# Side-chain replacements in a nanobody against proteasome assembly chaperone 3

The target was proteasome assembly chaperone 3 from Sphaeropleales.

Target sequence: MSTASSSIPAGFPVAVKSVAVDIDGLATDIIINTYLDAIVLIASQLGTMGTIIQAKQDATFEGKTTFSTSVLVGKRDEPLLTVAARQLVEHANSKGITKPLLCCLAFKEHTLETVKQLLAVVKEQQLL

Starting nanobody: QVKLEESGGGLVQAGGSLRLSCAASGRTSSIFWMGWFRQTPGKERELVAAIWVPIGRTHYADSVKGRFTISRDNAKSTVYLQMNSLKPEDTAVYYCAALTVPGLKLYWGPGTQVTVSS

The two are predicted to dock like this:
Amino acid sequence: MSTASSSIPAGFPVAVKSVAVDIDGLATDIIINTYLDAIVLIASQLGTMGTIIQAKQDATFEGKTTFSTSVLVGKRDEPLLTVAARQLVEHANSKGITKPLLCCLAFKEHTLETVKQLLAVVKEQQLL
Amino acid sequence: QVKLEESGGGLVQAGGSLRLSCAASGRTSSIFWMGWFRQTPGKERELVAAIWVPIGRTHYADSVKGRFTISRDNAKSTVYLQMNSLKPEDTAVYYCAALTVPGLKLYWGPGTQVTVSS
């Protein structure tokens, strides 16, 4: 360990959580890397290419908090993934988390059941 | 804060191979994801291959699985795309991209042309 300045580099996560579960009968890794100013959630099924969606809390207006999503990588015509990312950031906010969330979602099929099961695992395992 | 520069593009015959390199400079320790995209005129950029840092998990588009390999040299902050068994439909400008924390920002390189002749 080095000397006078022992600060953690900005790109180093301050917490890591992971679980392996079955979603729709497929092995799925869910990894949560918490950084100083952001959270990265990775949900990946073997052999799939993912969509990366940023979800964040908007500035509060008239006492109401709203959330926005933006697709950074991948197809923009996957509305269920956008719904998943929004629900994930809303859940995080209900737990007092205001950091933006980057959702890296790579499922073989993007269905309502897939989204439901992802959210259930995140809530049951208290990953956010 | 992060600058990306691709190299290794060029003209190659079908069935041939090329290796692309993407050198990252600046605050490279903030990078948690790097990917290769390709783009033909009139179409959106297509993600071809990606690698998650530091765990090294890789992902590929179906159209390139078994032919392309993404890899990373941690010591040099460089990502490679080994492209084998090239086809004319692989002809495109190839872009390197990186996602960073903090800020959740996506950085792009200027791109390198790959042309596969029949």

All structures and binding effects described here were predicted by computation, and none is an experimental result. Residues are numbered sequentially along each chain, without an antibody numbering scheme.

The starting design lay across largely hydrophobic target strands and their neighbouring loops, using all three of its binding loops (CDRs). In CDR1, Phe32 rested on target Val40 and Leu102, and Trp33 on target Ile52 and Val73. In CDR2, Trp52 met target Ile42 and Cys104, Arg57 formed a salt bridge with target Asp29, and His59 hydrogen-bonded to the backbone of target Thr48. CDR3 placed Leu99 on target Ile52, Val101 on target Tyr35, and Leu104 among target Ala38, Gln54, Pro100 and Leu102. Framework residues Phe37 and Leu47 also reached target Val73.

1. The replacement p.Met34Asp was predicted to leave binding about the same and was not kept. Neither side chain at this CDR1 position made steady contact with the target. The position usually points into a nanobody's core, so a charge there could still carry a folding cost.

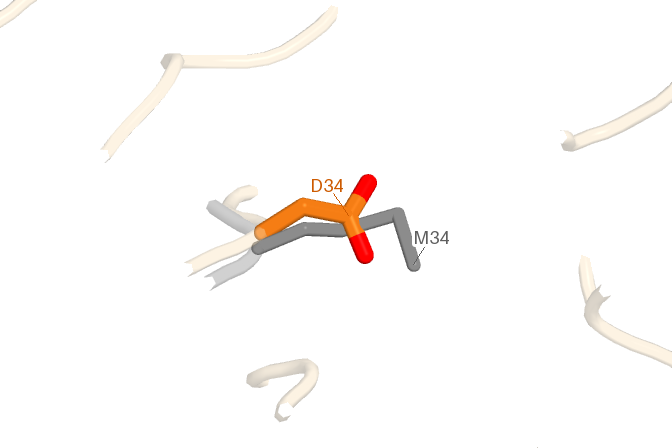
Close-up of p.Met34Asp, with no target residue near enough to draw; close-ups show the old side chain in gray, the new in orange and target residues in blue. Dashes in these pictures mark polar contacts in a single prediction; the description keeps to bonds found in a majority of the models.

2. With p.Trp33Val in CDR1, affinity was expected to fall, and the starting sequence remained the working design. Tryptophan had covered target Ile52 and Val73, whereas the mutant could not be placed reliably. Valine was probably too small to span that hydrophobic patch.

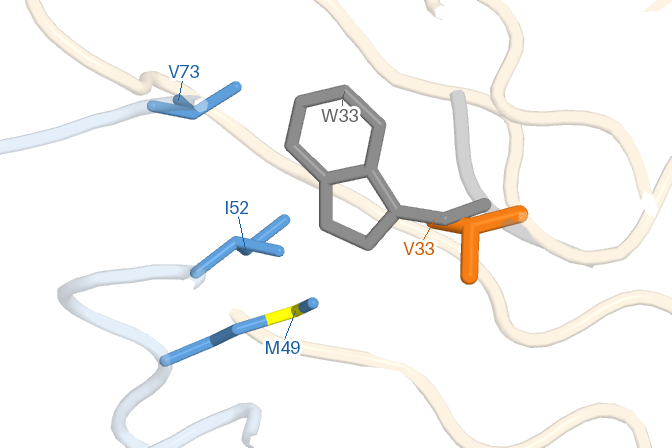
The p.Trp33Val site beside target Met49, Ile52 and Val73.

3. Together, p.Arg57Asp and p.Leu106Arg were predicted to weaken binding and were dropped. Arg57 had paired with target Asp29, and Leu106 in CDR3 had grazed target Leu72 and Val73. No dependable binding geometry emerged. Repulsion between aspartates or a charge beside nonpolar residues might each have been responsible.

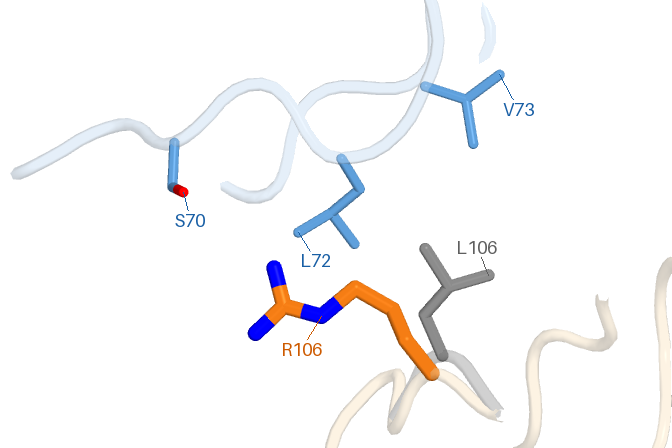
The p.Leu106Arg replacement laid onto the earlier design's pose, near target Ser70, Leu72 and Val73.

4. Combining p.Trp33Val with p.Leu104Phe was predicted to destabilize the complex, so neither was retained. The mutant's placement was uncertain, leaving it unknown whether phenylalanine fitted leucine's site among target Ala38, Gln54, Pro100 and Leu102. Since p.Trp33Val had been unfavorable alone, this showed only that Phe104 did not rescue it.

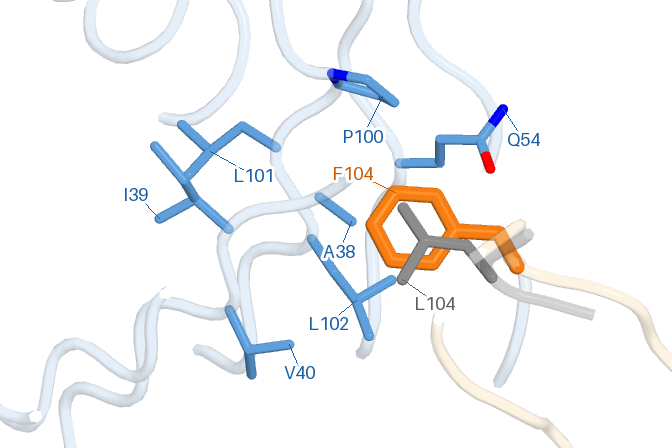
View of p.Leu104Phe with target residues including Ala38, Gln54, Pro100 and Leu102.

5. In CDR1, p.Phe32Pro was predicted to strengthen binding, and this mutant became the working design. Proline gave up phenylalanine's packing against target Val40 and Leu102 and only brushed target Tyr35 and Val40. Elsewhere, binder Ser30 gained contact with target Tyr35 and binder Ile55 with target Ile31, while binder Leu47 left target Val73. The small, rigid proline may have helped by letting the loops settle differently.

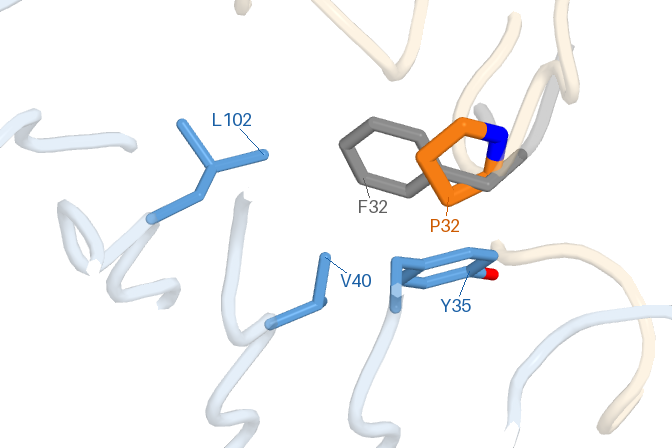
The p.Phe32Pro site with target Tyr35, Val40 and Leu102.

6. A large reduction in affinity was expected from p.Leu99Gln, which was discarded. This CDR3 leucine had been lying against target Ile52 and Leu102, and the mutant had no well-defined position on the target. A polar amide was probably ill suited to neighbours whose side chains offered no hydrogen bonds.

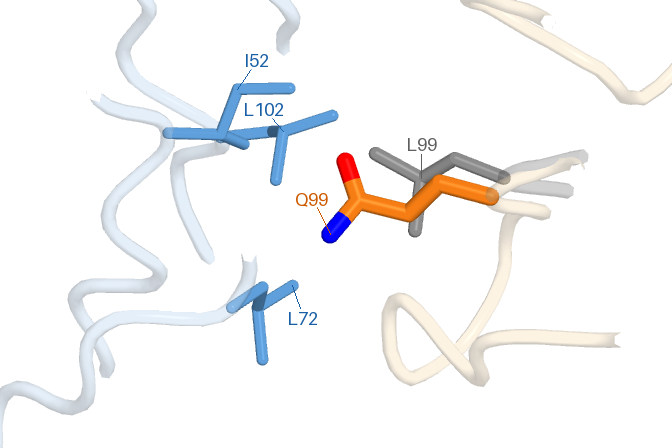
The p.Leu99Gln replacement overlaid on the earlier design's pose, with target Ile52, Leu72 and Leu102.

7. The pair p.Arg57Lys and p.Val101Ile was expected to enhance affinity, and both entered the working design. Lysine kept the salt bridge to target Asp29 but lost arginine's packing there and its hydrogen bond to target Ser44. Isoleucine stayed on target Tyr35 and also reached Ala38, while binder Gly103 lost its backbone hydrogen bond to target Asp37. The added nonpolar reach was a plausible benefit, but this mutant could not separate the replacements.

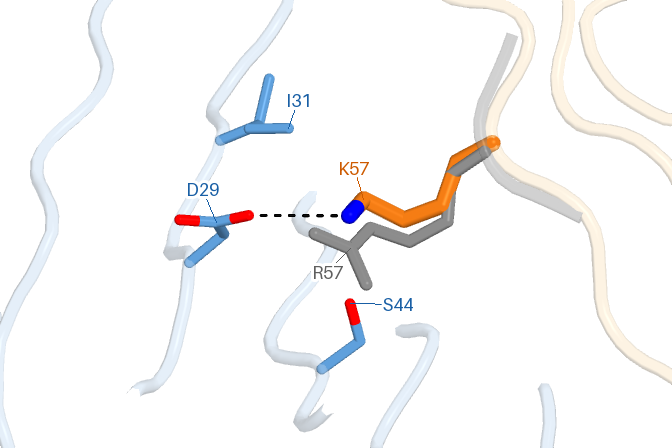
Close-up of p.Arg57Lys near target Asp29, Ile31 and Ser44.

8. In CDR3, p.Leu106Val was predicted to destabilize the complex greatly, so leucine stayed. It had rested on target Val73, and with valine the nanobody could not be positioned with confidence. The shorter side chain may have failed to reach that surface.

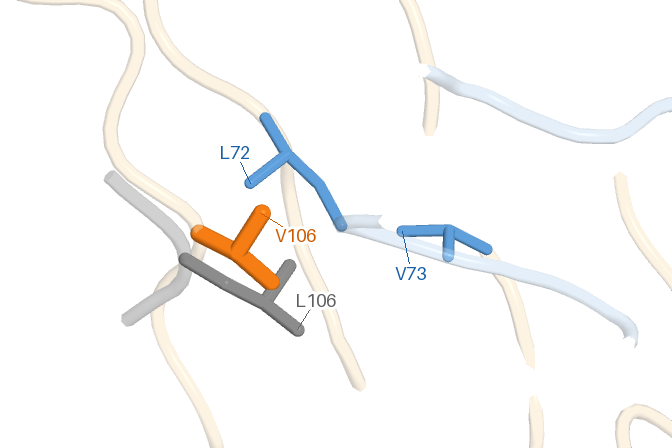
The p.Leu106Val site beside target Leu72 and Val73.

9. The mutant carrying p.Ile101Leu and p.Pro102Leu was predicted to bind far more weakly and was set aside. Binder Leu101 held target Tyr35 but lost Ala38, and binder Leu102 lacked proline's contact with target Asp37. Binder Leu104 also left target Ala38, although binder Lys65 gained contact with target Gly47. Altered branching or the loss of proline's rigidity could have unsettled the CDR3 tip.

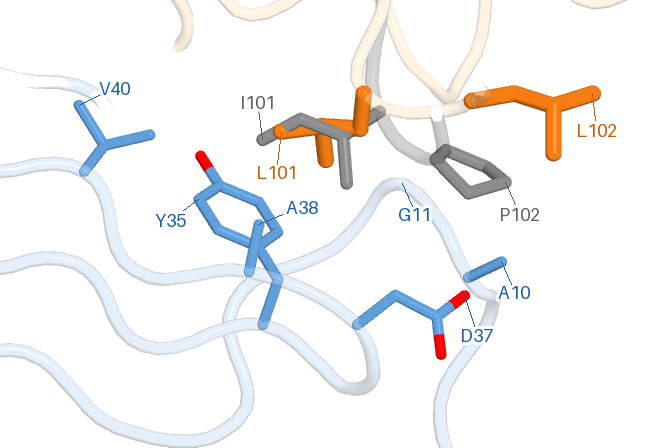
View of p.Ile101Leu and p.Pro102Leu with target residues including Tyr35, Asp37 and Ala38.

10. The CDR1 replacement p.Ser30Phe was expected to reduce affinity sharply and was not adopted. Serine had sat against target Gly11, and the mutant yielded no trustworthy arrangement. There was probably too little room for an aromatic ring so near the target's backbone.

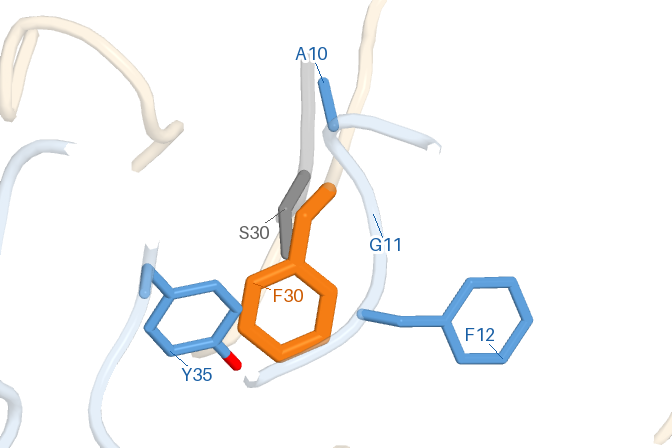
The p.Ser30Phe replacement laid onto the earlier design's pose, with target Ala10, Gly11, Phe12 and Tyr35.

11. In CDR2, p.Ile55Thr was predicted to weaken binding severely, leaving the working design unchanged. Isoleucine had lightly touched target Ile31 and Ile42. Threonine made no lasting contact, and binder Trp52 lost its contact with target Leu102. These modest changes did not fully explain so large an effect, though isoleucine may have supported the hydrophobic packing around the tryptophan.

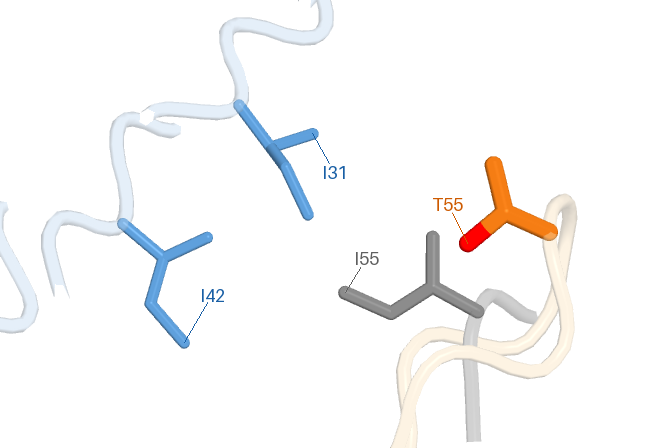
Close-up of p.Ile55Thr with target Ile31 and Ile42.

12. The replacement p.Leu99Ile was predicted to stabilize the complex greatly and joined the working design. Isoleucine preserved the contacts with target Ile52 and Leu102 and added target Leu72. Binder Pro32 settled onto target Val40, and the backbones of binder Gly103 and Leu104 formed hydrogen bonds with target Gln54. Because leucine and isoleucine are equally sized and both nonpolar, the gain probably came from shape, with branching nearer the backbone seating CDR3 better.

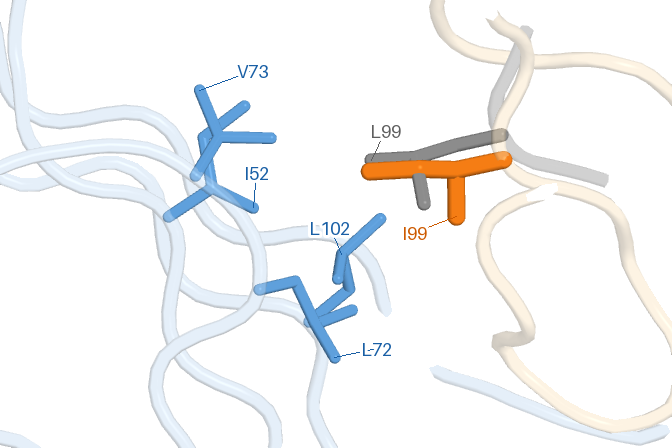
The p.Leu99Ile site among target Ile52, Leu72, Val73 and Leu102.

13. Introducing p.Pro32Val with p.Ile55Val was expected to reduce affinity, and both were rejected. Binder position 32 traded target Val40 for Tyr35, while position 55 kept its glancing contacts. Binder Ser30, Phe37 and Ile99 lost target Tyr35, Val73 and Leu102, respectively, although binder Tyr60 gained a backbone hydrogen bond with target Gly47. This suggested a shift in seating, which either replacement could have caused.

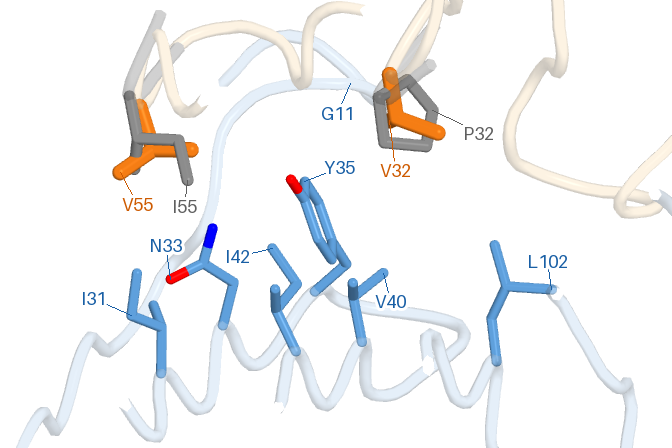
View of p.Pro32Val and p.Ile55Val with target residues including Ile31, Tyr35, Val40 and Ile42.

14. Predicted binding hardly changed with p.Pro54Ala in CDR2, so proline was retained. Both residues lay against target Pro13. Binder Pro32 gained target Tyr35 and binder Ile101 gained target Asp37, while the salt bridge from binder Lys57 to target Asp29 disappeared. Either these changes balanced or each mattered little.

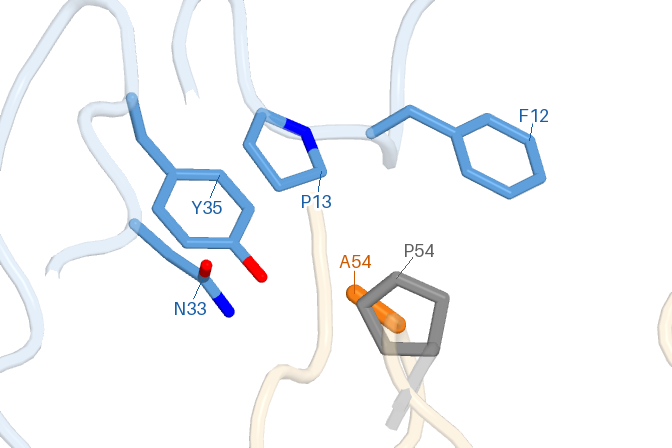
The p.Pro54Ala site near target Phe12, Pro13, Asn33 and Tyr35.

15. The reversion p.Lys57Arg was expected to leave affinity essentially unchanged, and lysine stayed. Arginine maintained the salt bridge and added packing against target Asp29, to no evident benefit. This hinted that p.Val101Ile had supplied the gain in mutant 7, although the background now also included Ile99.

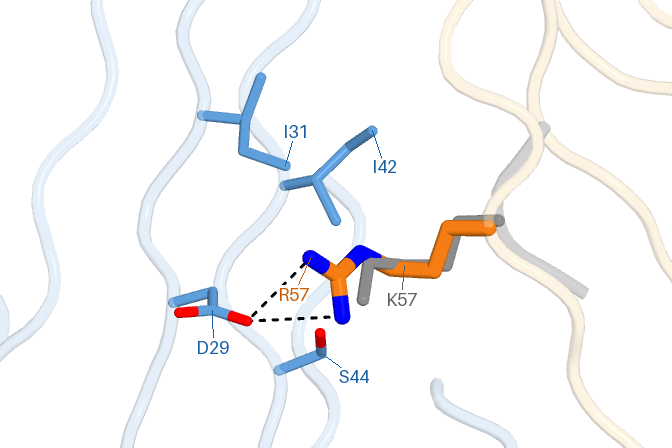
Close-up of p.Lys57Arg with target Asp29, Ile31, Ile42 and Ser44.

16. Jointly, p.Gly103Gln and p.Leu106Tyr were predicted to destabilize the complex severely and were not carried forward. The nanobody adopted a different pose. Gln103 lacked glycine's backbone hydrogen bond to target Gln54, and Tyr106 skimmed target Thr48 and Met49, whereas leucine had met Val73. Added bulk at either CDR3 position might have displaced the loop.

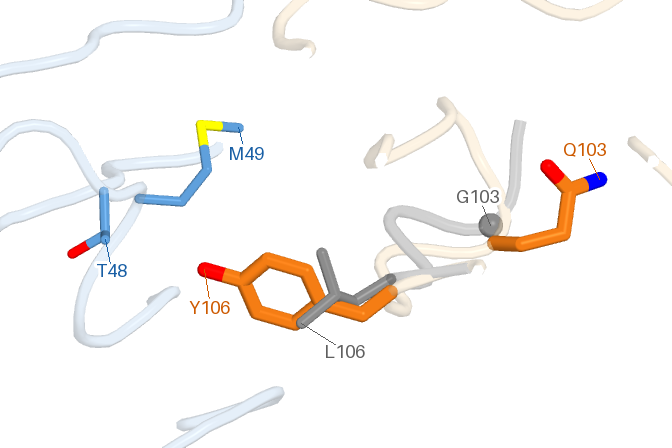
View of p.Leu106Tyr and p.Gly103Gln, with the old binder laid onto the new pose, near target Thr48 and Met49.

17. On its own, p.Gly103Asp was predicted neither to strengthen nor to weaken binding appreciably, and glycine remained. Aspartate only grazed target Gln54, without glycine's backbone hydrogen bond, and binder Leu104 lost target Ala38. That bond therefore seemed dispensable. Tolerance of a side chain here also cast suspicion on Tyr106 in mutant 16, without proving it responsible.

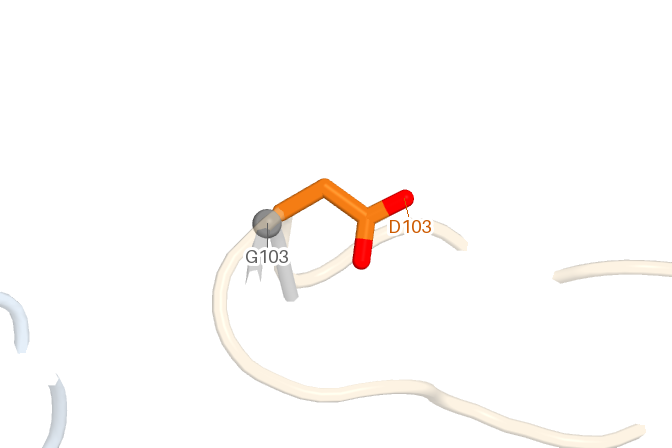
Close-up of p.Gly103Asp, with no target residue close enough to be drawn.

The best design overall was mutant 12, carrying p.Phe32Pro, p.Arg57Lys, p.Leu99Ile and p.Val101Ile. It was predicted to bind far more strongly than the starting nanobody, and its interface was modelled with confidence.

Final nanobody: QVKLEESGGGLVQAGGSLRLSCAASGRTSSIPWMGWFRQTPGKERELVAAIWVPIGKTHYADSVKGRFTISRDNAKSTVYLQMNSLKPEDTAVYYCAAITIPGLKLYWGPGTQVTVSS

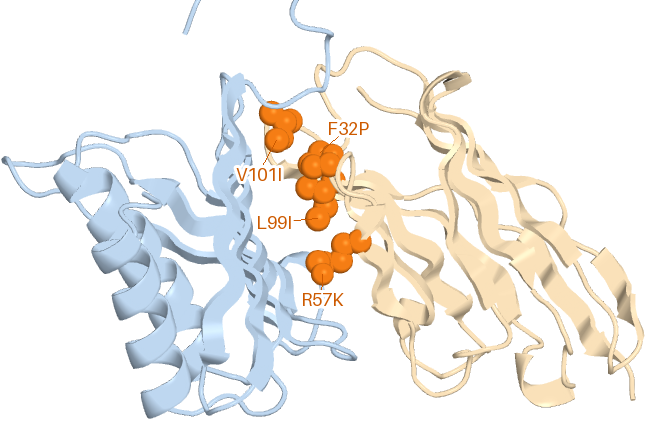
The whole final complex, with the target in pale blue, the binder in pale orange and side chains differing from the start as orange spheres.

The predictions favored a binder that covered the target's hydrophobic strands with closely fitting nonpolar side chains. These were Trp33 over target Ile52 and Val73, Ile99 among target Ile52, Leu72 and Leu102, Leu106 on target Val73, and Ile55 near target Ile31 and Ile42. Binder Trp52 and Leu104 also packed broadly, though neither was tested alone. Around this core, the predictions preferred proline at binder position 32, a small residue at 30, and probably isoleucine at 101 beside Pro102. Lysine and arginine served equally at 57 opposite target Asp29, and positions 54 and 103 showed some tolerance.

The predictions argued against shrinking binder residue 33 or 106, making 55 or 99 polar, or adding bulk at 30. Among nonpolar residues, shape mattered too, since moving a single branch at position 99 produced a large predicted gain.